# Reading the interface of a minibinder for a SocA-like Panacea domain

The target is the antitoxin SocA-like Panacea domain-containing protein from Fusobacterium.

Target sequence: MTERLRGICSLIIRLKKNTSNLVLQKLLYFIQAASLHYLHQPAFTDDIEAWQYGPVVPEAYRAFKYHFEELKNSQEIEETEIRRIVEIIISGLKNKTAFDLVNLTHSYSSWKESWEIGPGMTISQEKIRECHNEIAGQKNGFIF

Starting binder sequence: YLEEFKETLKNFKQYKIPPSFVEEVINAVIAEYGGSLSEEELMKKIIESLKEKFEEVVENKDDPRAWREP

A model of the two together, with the target as the first chain:
Amino acid sequence: MTERLRGICSLIIRLKKNTSNLVLQKLLYFIQAASLHYLHQPAFTDDIEAWQYGPVVPEAYRAFKYHFEELKNSQEIEETEIRRIVEIIISGLKNKTAFDLVNLTHSYSSWKESWEIGPGMTISQEKIRECHNEIAGQKNGFIF
Amino acid sequence: YLEEFKETLKNFKQYKIPPSFVEEVINAVIAEYGGSLSEEELMKKIIESLKEKFEEVVENKDDPRAWREP
């Protein structure tokens, strides 16, 4: 687990009270997509995988499930641009249920193409970037 | 309301949520509200309860790989 990912997770847990592991994983996907699109580099380099309930960062999944207090109390990511992306995404998705987020990410080509190759297949940064560009090109696409 | 209910159930099947969970939610809503709500209001309440409890069902799986496997 990279220190960047740990710091992003710590920030999310503080800003979104009572978040679940399921919601955390969806927020991490959107944070990575936004960073790749707006900053032209990933927010974190840890793998994102295609799982049954959408994209998951396995390192964050395990840390949240088995080491939650350590994760919560970790040093938050300090980069202003990443912190701003995290805040924008939490705010933009505040009215979405976990069910809504799972459905939304299941509709994404990034998840679908990787899932079709095999459960647990890594969702490449290229697929995330291409998927985000497709959504941004749609009239009613989800845009941060 | 009916179309949203059908879509919710379709998604629940896709997500491998046990039919018994769906039945338990439906029965609980009917038992608590069946005498006081219209059929449309009951359906709305069922949809809301299913979505609310979906997260709980997923989080309570004991096997970490359950999220990964179809």

All structures and binding effects described here are computed predictions, not experimental measurements.

## Round 1: V58N

Problem: Give me a call on the binder replacement V58N: keep, cut, or indifferent?

Solution: Cut; predicted binding worsens. V58, in the binder's third helix, rests against target L22 and Y53. With asparagine there, the binder cannot be placed reliably. A polar amide probably suits these hydrophobic neighbours less well than valine does. The starting design remains the incumbent, the best so far.

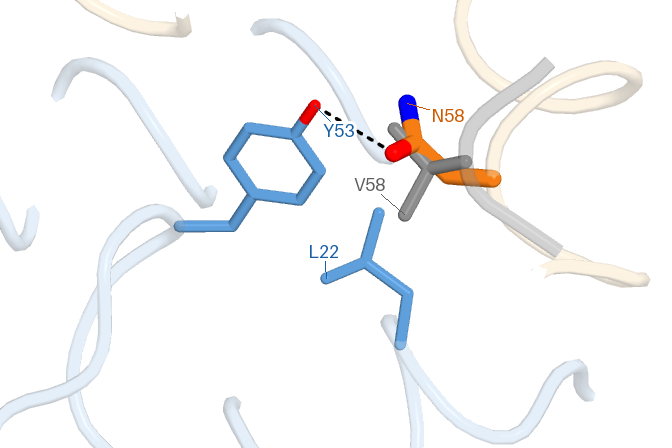
Binder V58N beside target L22 and Y53, with the old side chain gray, the new one orange and target residues blue. Throughout, dashed lines are the polar contacts of just the one model drawn; the text counts only contacts that most of the models share.

## Round 2: I17A

Problem: Would the I17A variant bind the target less well than the incumbent?

Solution: Yes, it is predicted to bind less well. Binder loop residue I17 has no consistent contact with the target, and the variant's placement is uncertain, so contacts do not explain the loss. The larger side chain may support the binder's own fold.

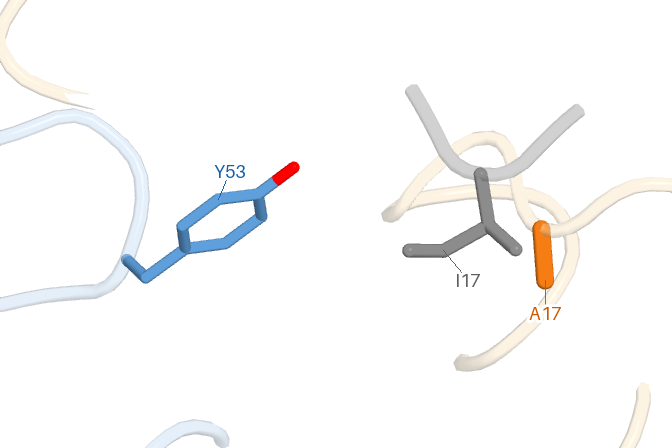
Binder I17A, shown with target Y53.

## Round 3: E55I

Problem: Does the E55I variant retain less affinity for the target than the incumbent?

Solution: Yes, its predicted affinity is lower. E55, in the binder's third helix, hydrogen-bonds to target S20 and lies against both S20 and A98. The variant has no dependable docking position. Isoleucine offers nonpolar bulk but no side-chain hydrogen bond, which may account for the decline.

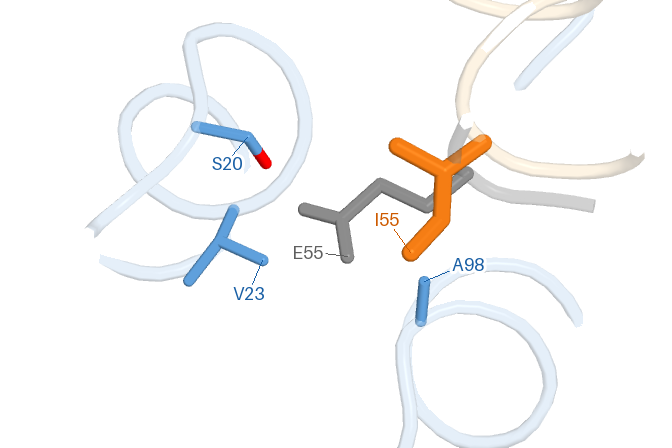
Binder E55I with target S20, V23 and A98.

## Round 4: N11K, D62P, E69T

Problem: What is the call on N11K, D62P and E69T together: keep, cut, or indifferent?

Solution: Keep; predicted binding improves, and all three enter the incumbent. In the binder's first helix, K11 preserves the contact with target F99 and also reaches N103, plausibly through its greater length. Binder loop position 62 still only grazes target K65, while position 69 now brushes W115 as well as Q52. Elsewhere, binder Y15 gains a hydrogen bond to target H106, and binder F54 meets target Y53. No single replacement can be given the credit.

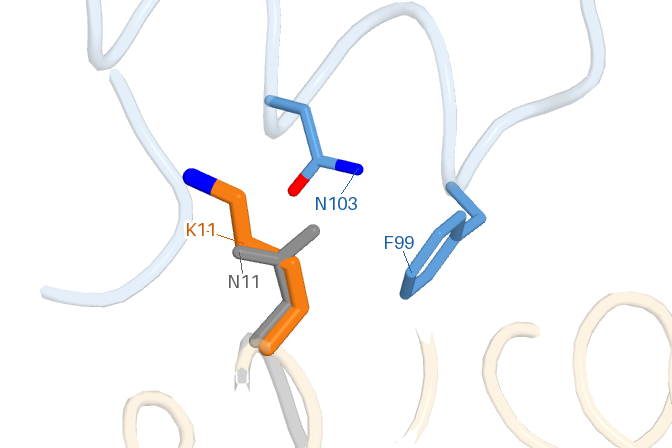
Binder N11K with target F99 and N103.

## Round 5: E59V

Problem: Would E59V make the binder hold the target less well than the incumbent does?

Solution: Yes, predicted binding is far weaker. From the binder's third helix, E59 nestles against target S20 and N21 and hydrogen-bonds to the backbone of N21 and L22. Carboxylates are good partners for backbone NH groups. Valine cannot accept those bonds, a likely reason that no reliable complex emerges.

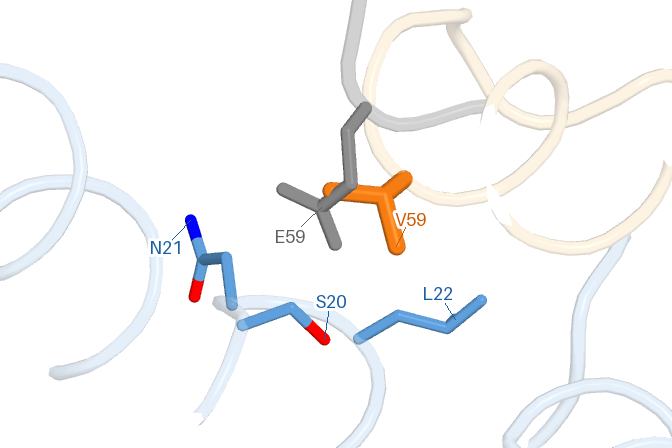
Binder E59V, overlaid on the incumbent's pose, with target S20, N21 and L22.

## Round 6: Y15L

Problem: Does the Y15L variant have less affinity than the incumbent?

Solution: Yes, it is computed to have less. Y15, in the binder's first helix, contacts target Y53, F99, V102 and H106 and hydrogen-bonds to N103 and H106. Leucine reaches only target Y53, through packing and a backbone hydrogen bond. Other contacts shift, with binder K11 picking up target H106, but evidently do not compensate. The site seems to favor tyrosine's broad ring and polar tip.

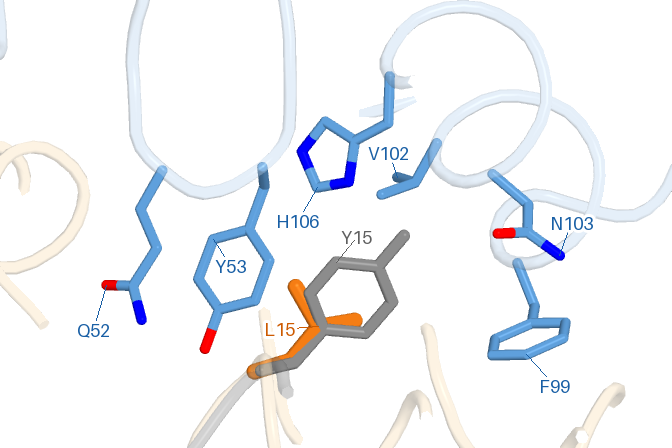
Binder Y15L with target Y53, F99, V102, N103 and H106.

## Round 7: E59K, K61Q, D63K

Problem: Keep, cut, or indifferent on E59K, K61Q and D63K?

Solution: Cut; predicted binding worsens sharply, and the binder's placement becomes uncertain. In the incumbent, E59 bonds to the target backbone, loop residue K61 hydrogen-bonds to target Y53 and K65, and loop residue D63 skims K65. Reversing the charge at binder position 59 is a plausible cause given round 5, but the three effects cannot be separated.

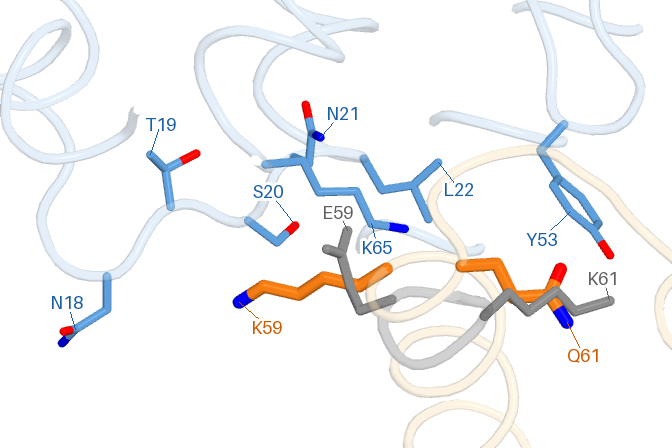
Binder E59K and K61Q, overlaid on the incumbent's pose, with target S20, N21, L22, Y53 and K65.

## Round 8: E59S

Problem: Would the E59S variant bind less well than the incumbent?

Solution: Yes, far less well in the prediction, with no trustworthy bound arrangement. Serine can hydrogen-bond, but it is uncharged and probably too short to reach the backbone of target N21 and L22 as glutamate does. Polarity alone appears insufficient.

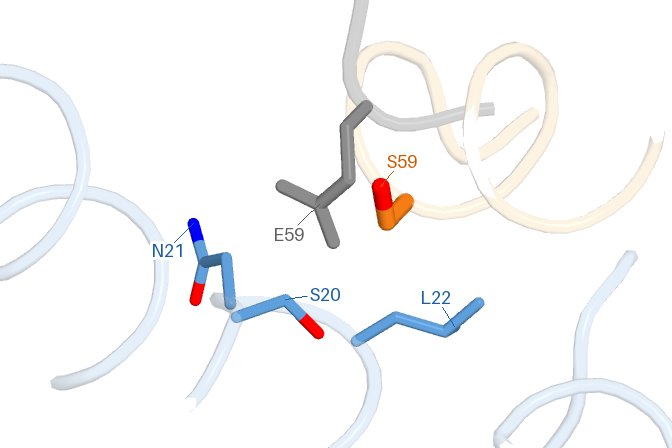
Binder E59S, overlaid on the incumbent's pose, with target S20, N21 and L22.

## Round 9: F12L

Problem: Does the F12L variant retain less affinity than the incumbent?

Solution: No, it is predicted to hold far more, and it becomes the incumbent. Both phenylalanine and leucine press against target F99 from the binder's first helix, so the contacts leave the gain unexplained. The smaller, more flexible leucine may fit better between that ring and the binder's core.

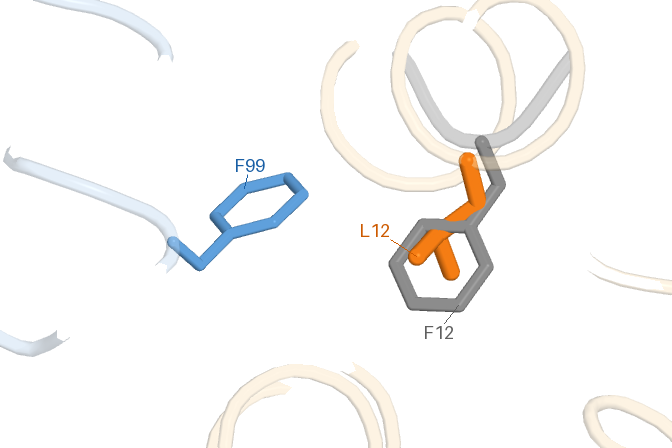
Binder F12L with target F99.

## Round 10: E55I, E59L, T69H

Problem: Give me a call on E55I, E59L and T69H: keep, cut, or indifferent?

Solution: Cut; modelled binding falls steeply, and no clear docking position remains. The binder's third helix gives up the glutamates that hydrogen-bond to target S20 and the N21 and L22 backbone. Binder loop residue T69 only skirts target Q52, W115 and P119. E55I is already unfavorable alone; the shares of the other replacements are unknown.

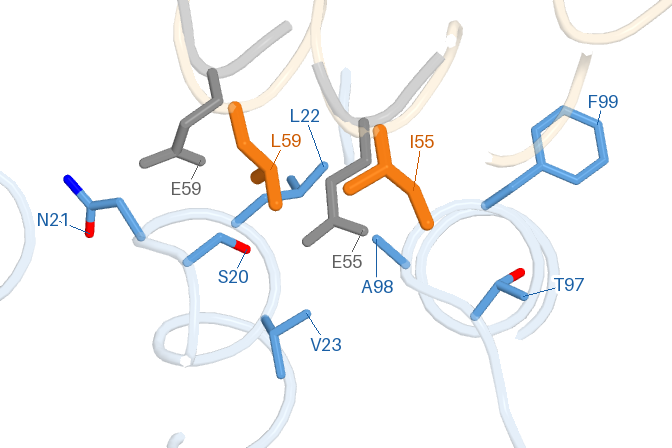
Binder E59L and E55I, overlaid on the incumbent's pose, with target S20, N21, L22 and A98.

## Round 11: K11R, K51R, E59K

Problem: Would a variant with K11R, K51R and E59K bind less well than the incumbent?

Solution: Yes, it is expected to bind far less well, and its placement is unresolved. Binder K11 touches target F99 and N103, while binder K51, in the third helix, lies along target T97 and F99 and forms a salt bridge with D100. Both arginines preserve positive charge, so suspicion falls on E59K, although it is not isolated here.

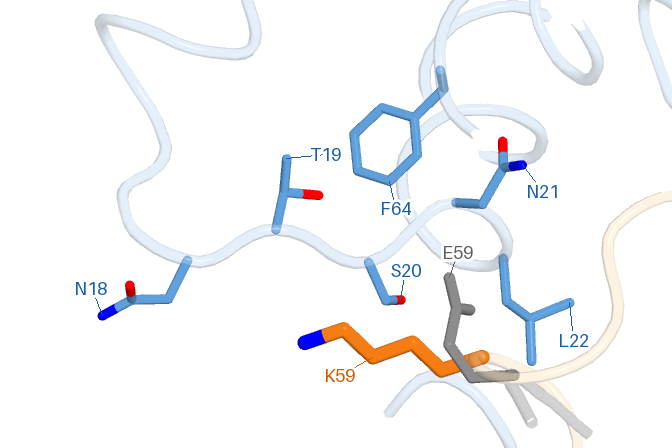
Binder E59K, overlaid on the incumbent's pose, with target S20, N21, L22 and F64.

## Round 12: T69L

Problem: Does T69L leave the binder with less affinity than the incumbent?

Solution: No, computed affinity rises, and T69L is carried forward. Threonine in this binder loop only brushes target Q52, W115 and P119, whereas leucine makes a backbone hydrogen bond to Q52. Since its side chain cannot hydrogen-bond, leucine may help by favoring a suitable main-chain shape. The gain comes despite a lost salt bridge between binder R68 and target E49.

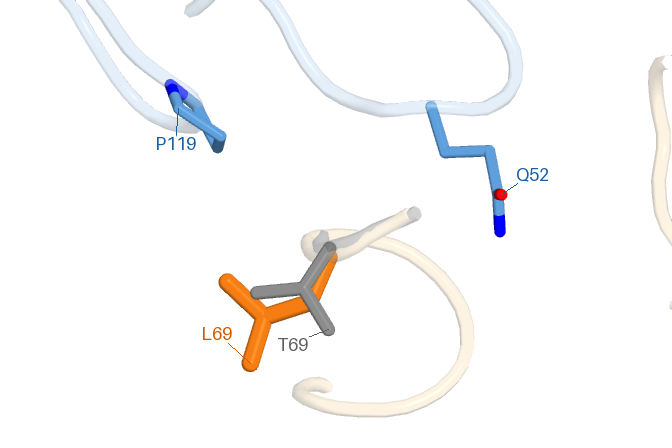
Binder T69L with target Q52 and P119.

## Round 13: T8F, W67S, R68T

Problem: What is the call on T8F, W67S and R68T: keep, cut, or indifferent?

Solution: Cut; predicted binding is much worse, with no reliable complex. In the binder's fourth helix, W67 sits among target N21, L22, W51, Y53, V56 and Y61, while binder R68 leans on target W51 and G120. Both pair with the target's Q52 backbone. Small polar residues probably forfeit much of this packing, though added bulk from T8F, in the first helix beside target F99, could also matter.

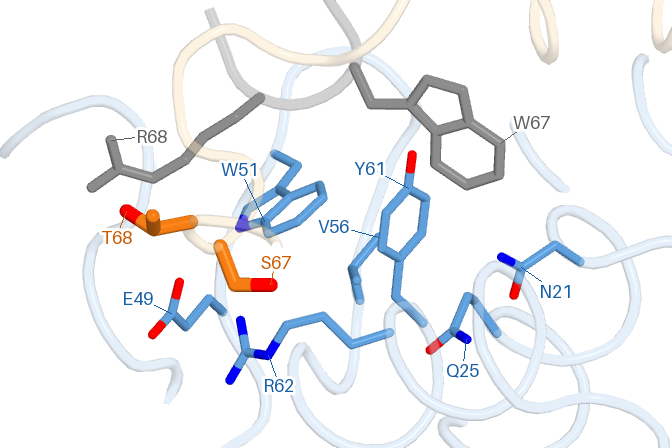
Binder W67S and R68T, overlaid on the incumbent's pose, with target N21, W51, V56 and Y61.

## Round 14: P70S

Problem: Would the P70S variant bind the target less well than the incumbent?

Solution: Yes, modelled binding is far weaker. The binder's terminal P70 rests on target W115 and P119. Serine leaves both and only grazes target Q52, and binder L69 loses its backbone hydrogen bond to that residue. Proline's ring probably supplies both a nonpolar surface and the stiffness that keeps the tail aligned.

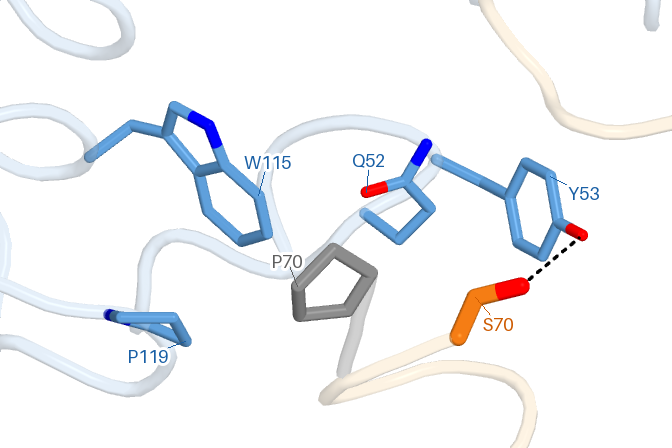
Binder P70S with target Q52, Y53, W115 and P119.

## Round 15: D63A, R68Y, L69I

Problem: Does a variant with D63A, R68Y and L69I retain less affinity than the incumbent?

Solution: Yes, it is predicted to retain far less, and it cannot be docked with confidence. Binder D63 has only glancing contact with target Y61, K65 and Y66, but binder R68 and L69 both make backbone hydrogen bonds to target Q52. A bulky ring followed by a beta-branched residue might distort this stretch, though the individual effects are unresolved.

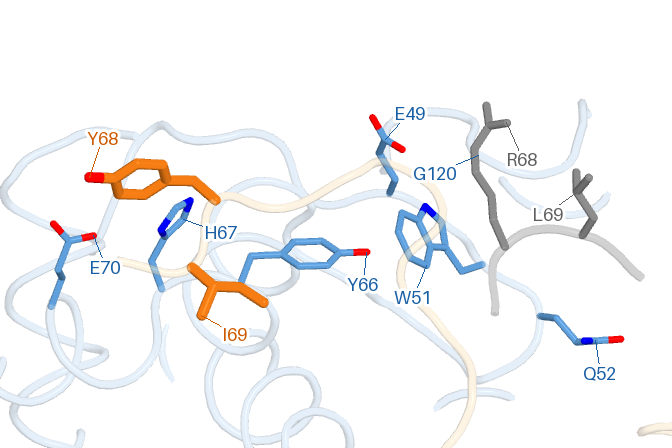
Binder R68Y and L69I, overlaid on the incumbent's pose, with target E49, W51, Q52 and G120.

## Round 16: P64W

Problem: Keep, cut, or indifferent on P64W?

Solution: Cut; computed binding worsens greatly. P64, in the binder's fourth helix, touches target W51 and Y61. Tryptophan keeps those partners and adds target N21, L22, Y53 and V56, but binder W67 already uses this surface. W67 loses its contacts with target N21 and L22 and its backbone bond to Q52. The two binder tryptophans appear to compete for one site, so more contact at one position need not help the whole.

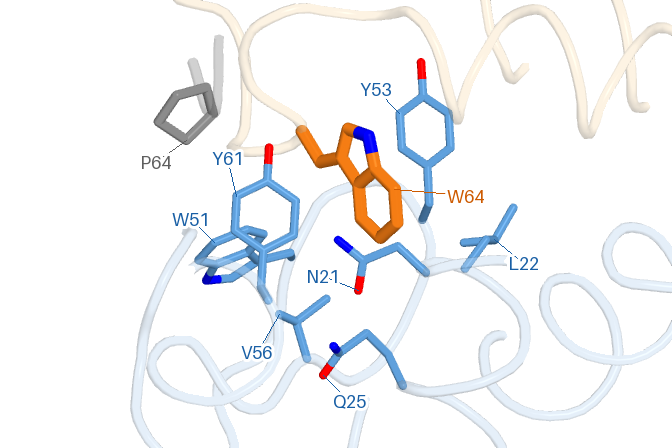
Binder P64W, with the old binder overlaid on the new pose, among target N21, L22, W51, Y53, V56 and Y61.

## Round 17: E59D

Problem: Would the E59D variant bind less well than the incumbent?

Solution: Yes, it is predicted to bind far less well, and its position on the target is uncertain. Aspartate keeps the carboxylate but is one methylene shorter. Together with the valine and serine results, this suggests that bonding to the backbone of target N21 and L22 takes an acceptor with glutamate's full reach.

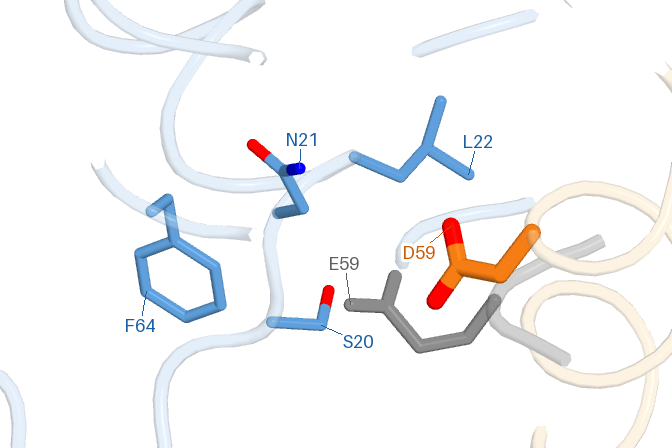
Binder E59D with target S20, N21, L22 and F64.

## Round 18: R68Y

Problem: Does R68Y alone leave less affinity than the incumbent has?

Solution: Yes, predicted affinity is far lower. Arginine lies against target W51 and G120, whereas tyrosine moves to Q52, W115 and P119. Binder positions 67, 68 and 69 all lose their backbone hydrogen bonds to target Q52, and binder W67 slips off target N21. The ring seems to pull the tail out of alignment, which could also contribute to the result in round 15.

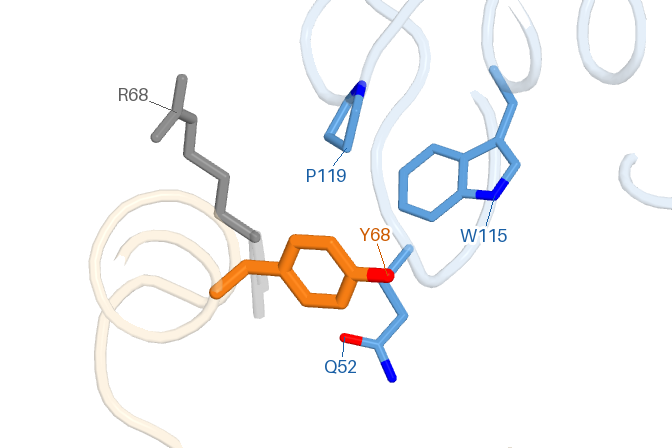
Binder R68Y, with the old binder overlaid on the new pose, beside target Q52, W115 and P119.

## Round 19: L12N, Y15I, K51V

Problem: Give me a call on L12N, Y15I and K51V: keep, cut, or indifferent?

Solution: Cut; predicted binding drops heavily, leaving no dependable bound structure. In the incumbent, all three positions touch target F99. Asparagine makes binder position 12 polar, isoleucine lacks the hydroxyl suited to target N103, and valine cannot form the salt bridge with target D100. Any of these may contribute.

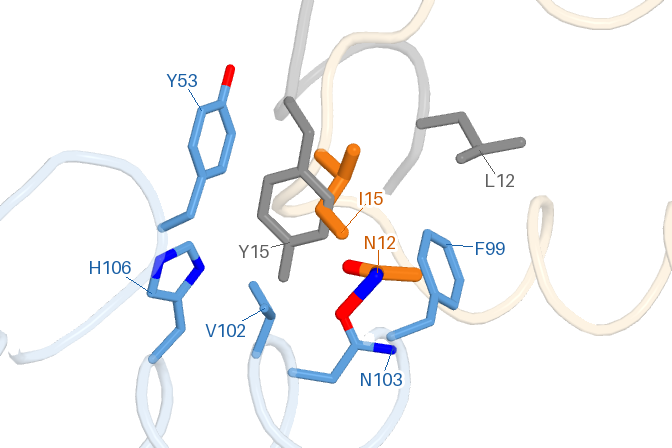
Binder Y15I and L12N with target Y53, F99, V102, N103 and H106.

## The resulting design

The best design overall is the incumbent from round 12. It differs from the start by N11K, F12L, D62P and E69L, the last by way of threonine. It is predicted to bind far better than the start, with a confidently modelled interface.

Final binder sequence: YLEEFKETLKKLKQYKIPPSFVEEVINAVIAEYGGSLSEEELMKKIIESLKEKFEEVVENKPDPRAWRLP

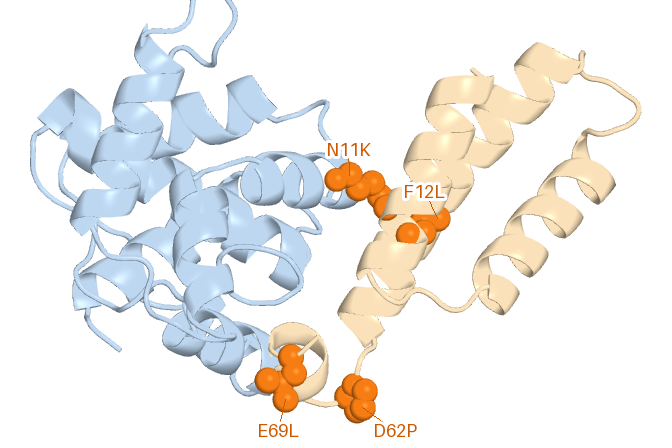
The whole final complex, with the target pale blue, the binder pale orange and side chains that differ from the start as orange spheres.

## What this target wants from a binder

Around target F99, the predictions favor leucine over phenylalanine at binder position 12, and tyrosine at 15 for both packing and hydrogen bonding. Binder K11, K51 and F54 complete this patch, although none is tested alone.

At target S20, N21 and L22, they favor glutamates at binder positions 55 and 59, with a nonpolar valine at 58. Every variant that replaces E59 fares far worse, even with aspartate.

Along target W51, Q52 and Y53, they favor a binder tail whose backbone can bond to Q52: compact P64, a large aromatic at 67, arginine at 68 and leucine at 69, followed by P70 against target W115 and P119. The case for binder W67 rests on its contacts and one combined variant.

The predictions argue against shortening or removing the acidic side chain at binder position 59, putting a polar amide at 58, adding aromatic bulk at 64 or 68, exchanging P70 for serine, or trimming I17 just because it lacks a steady contact with the target.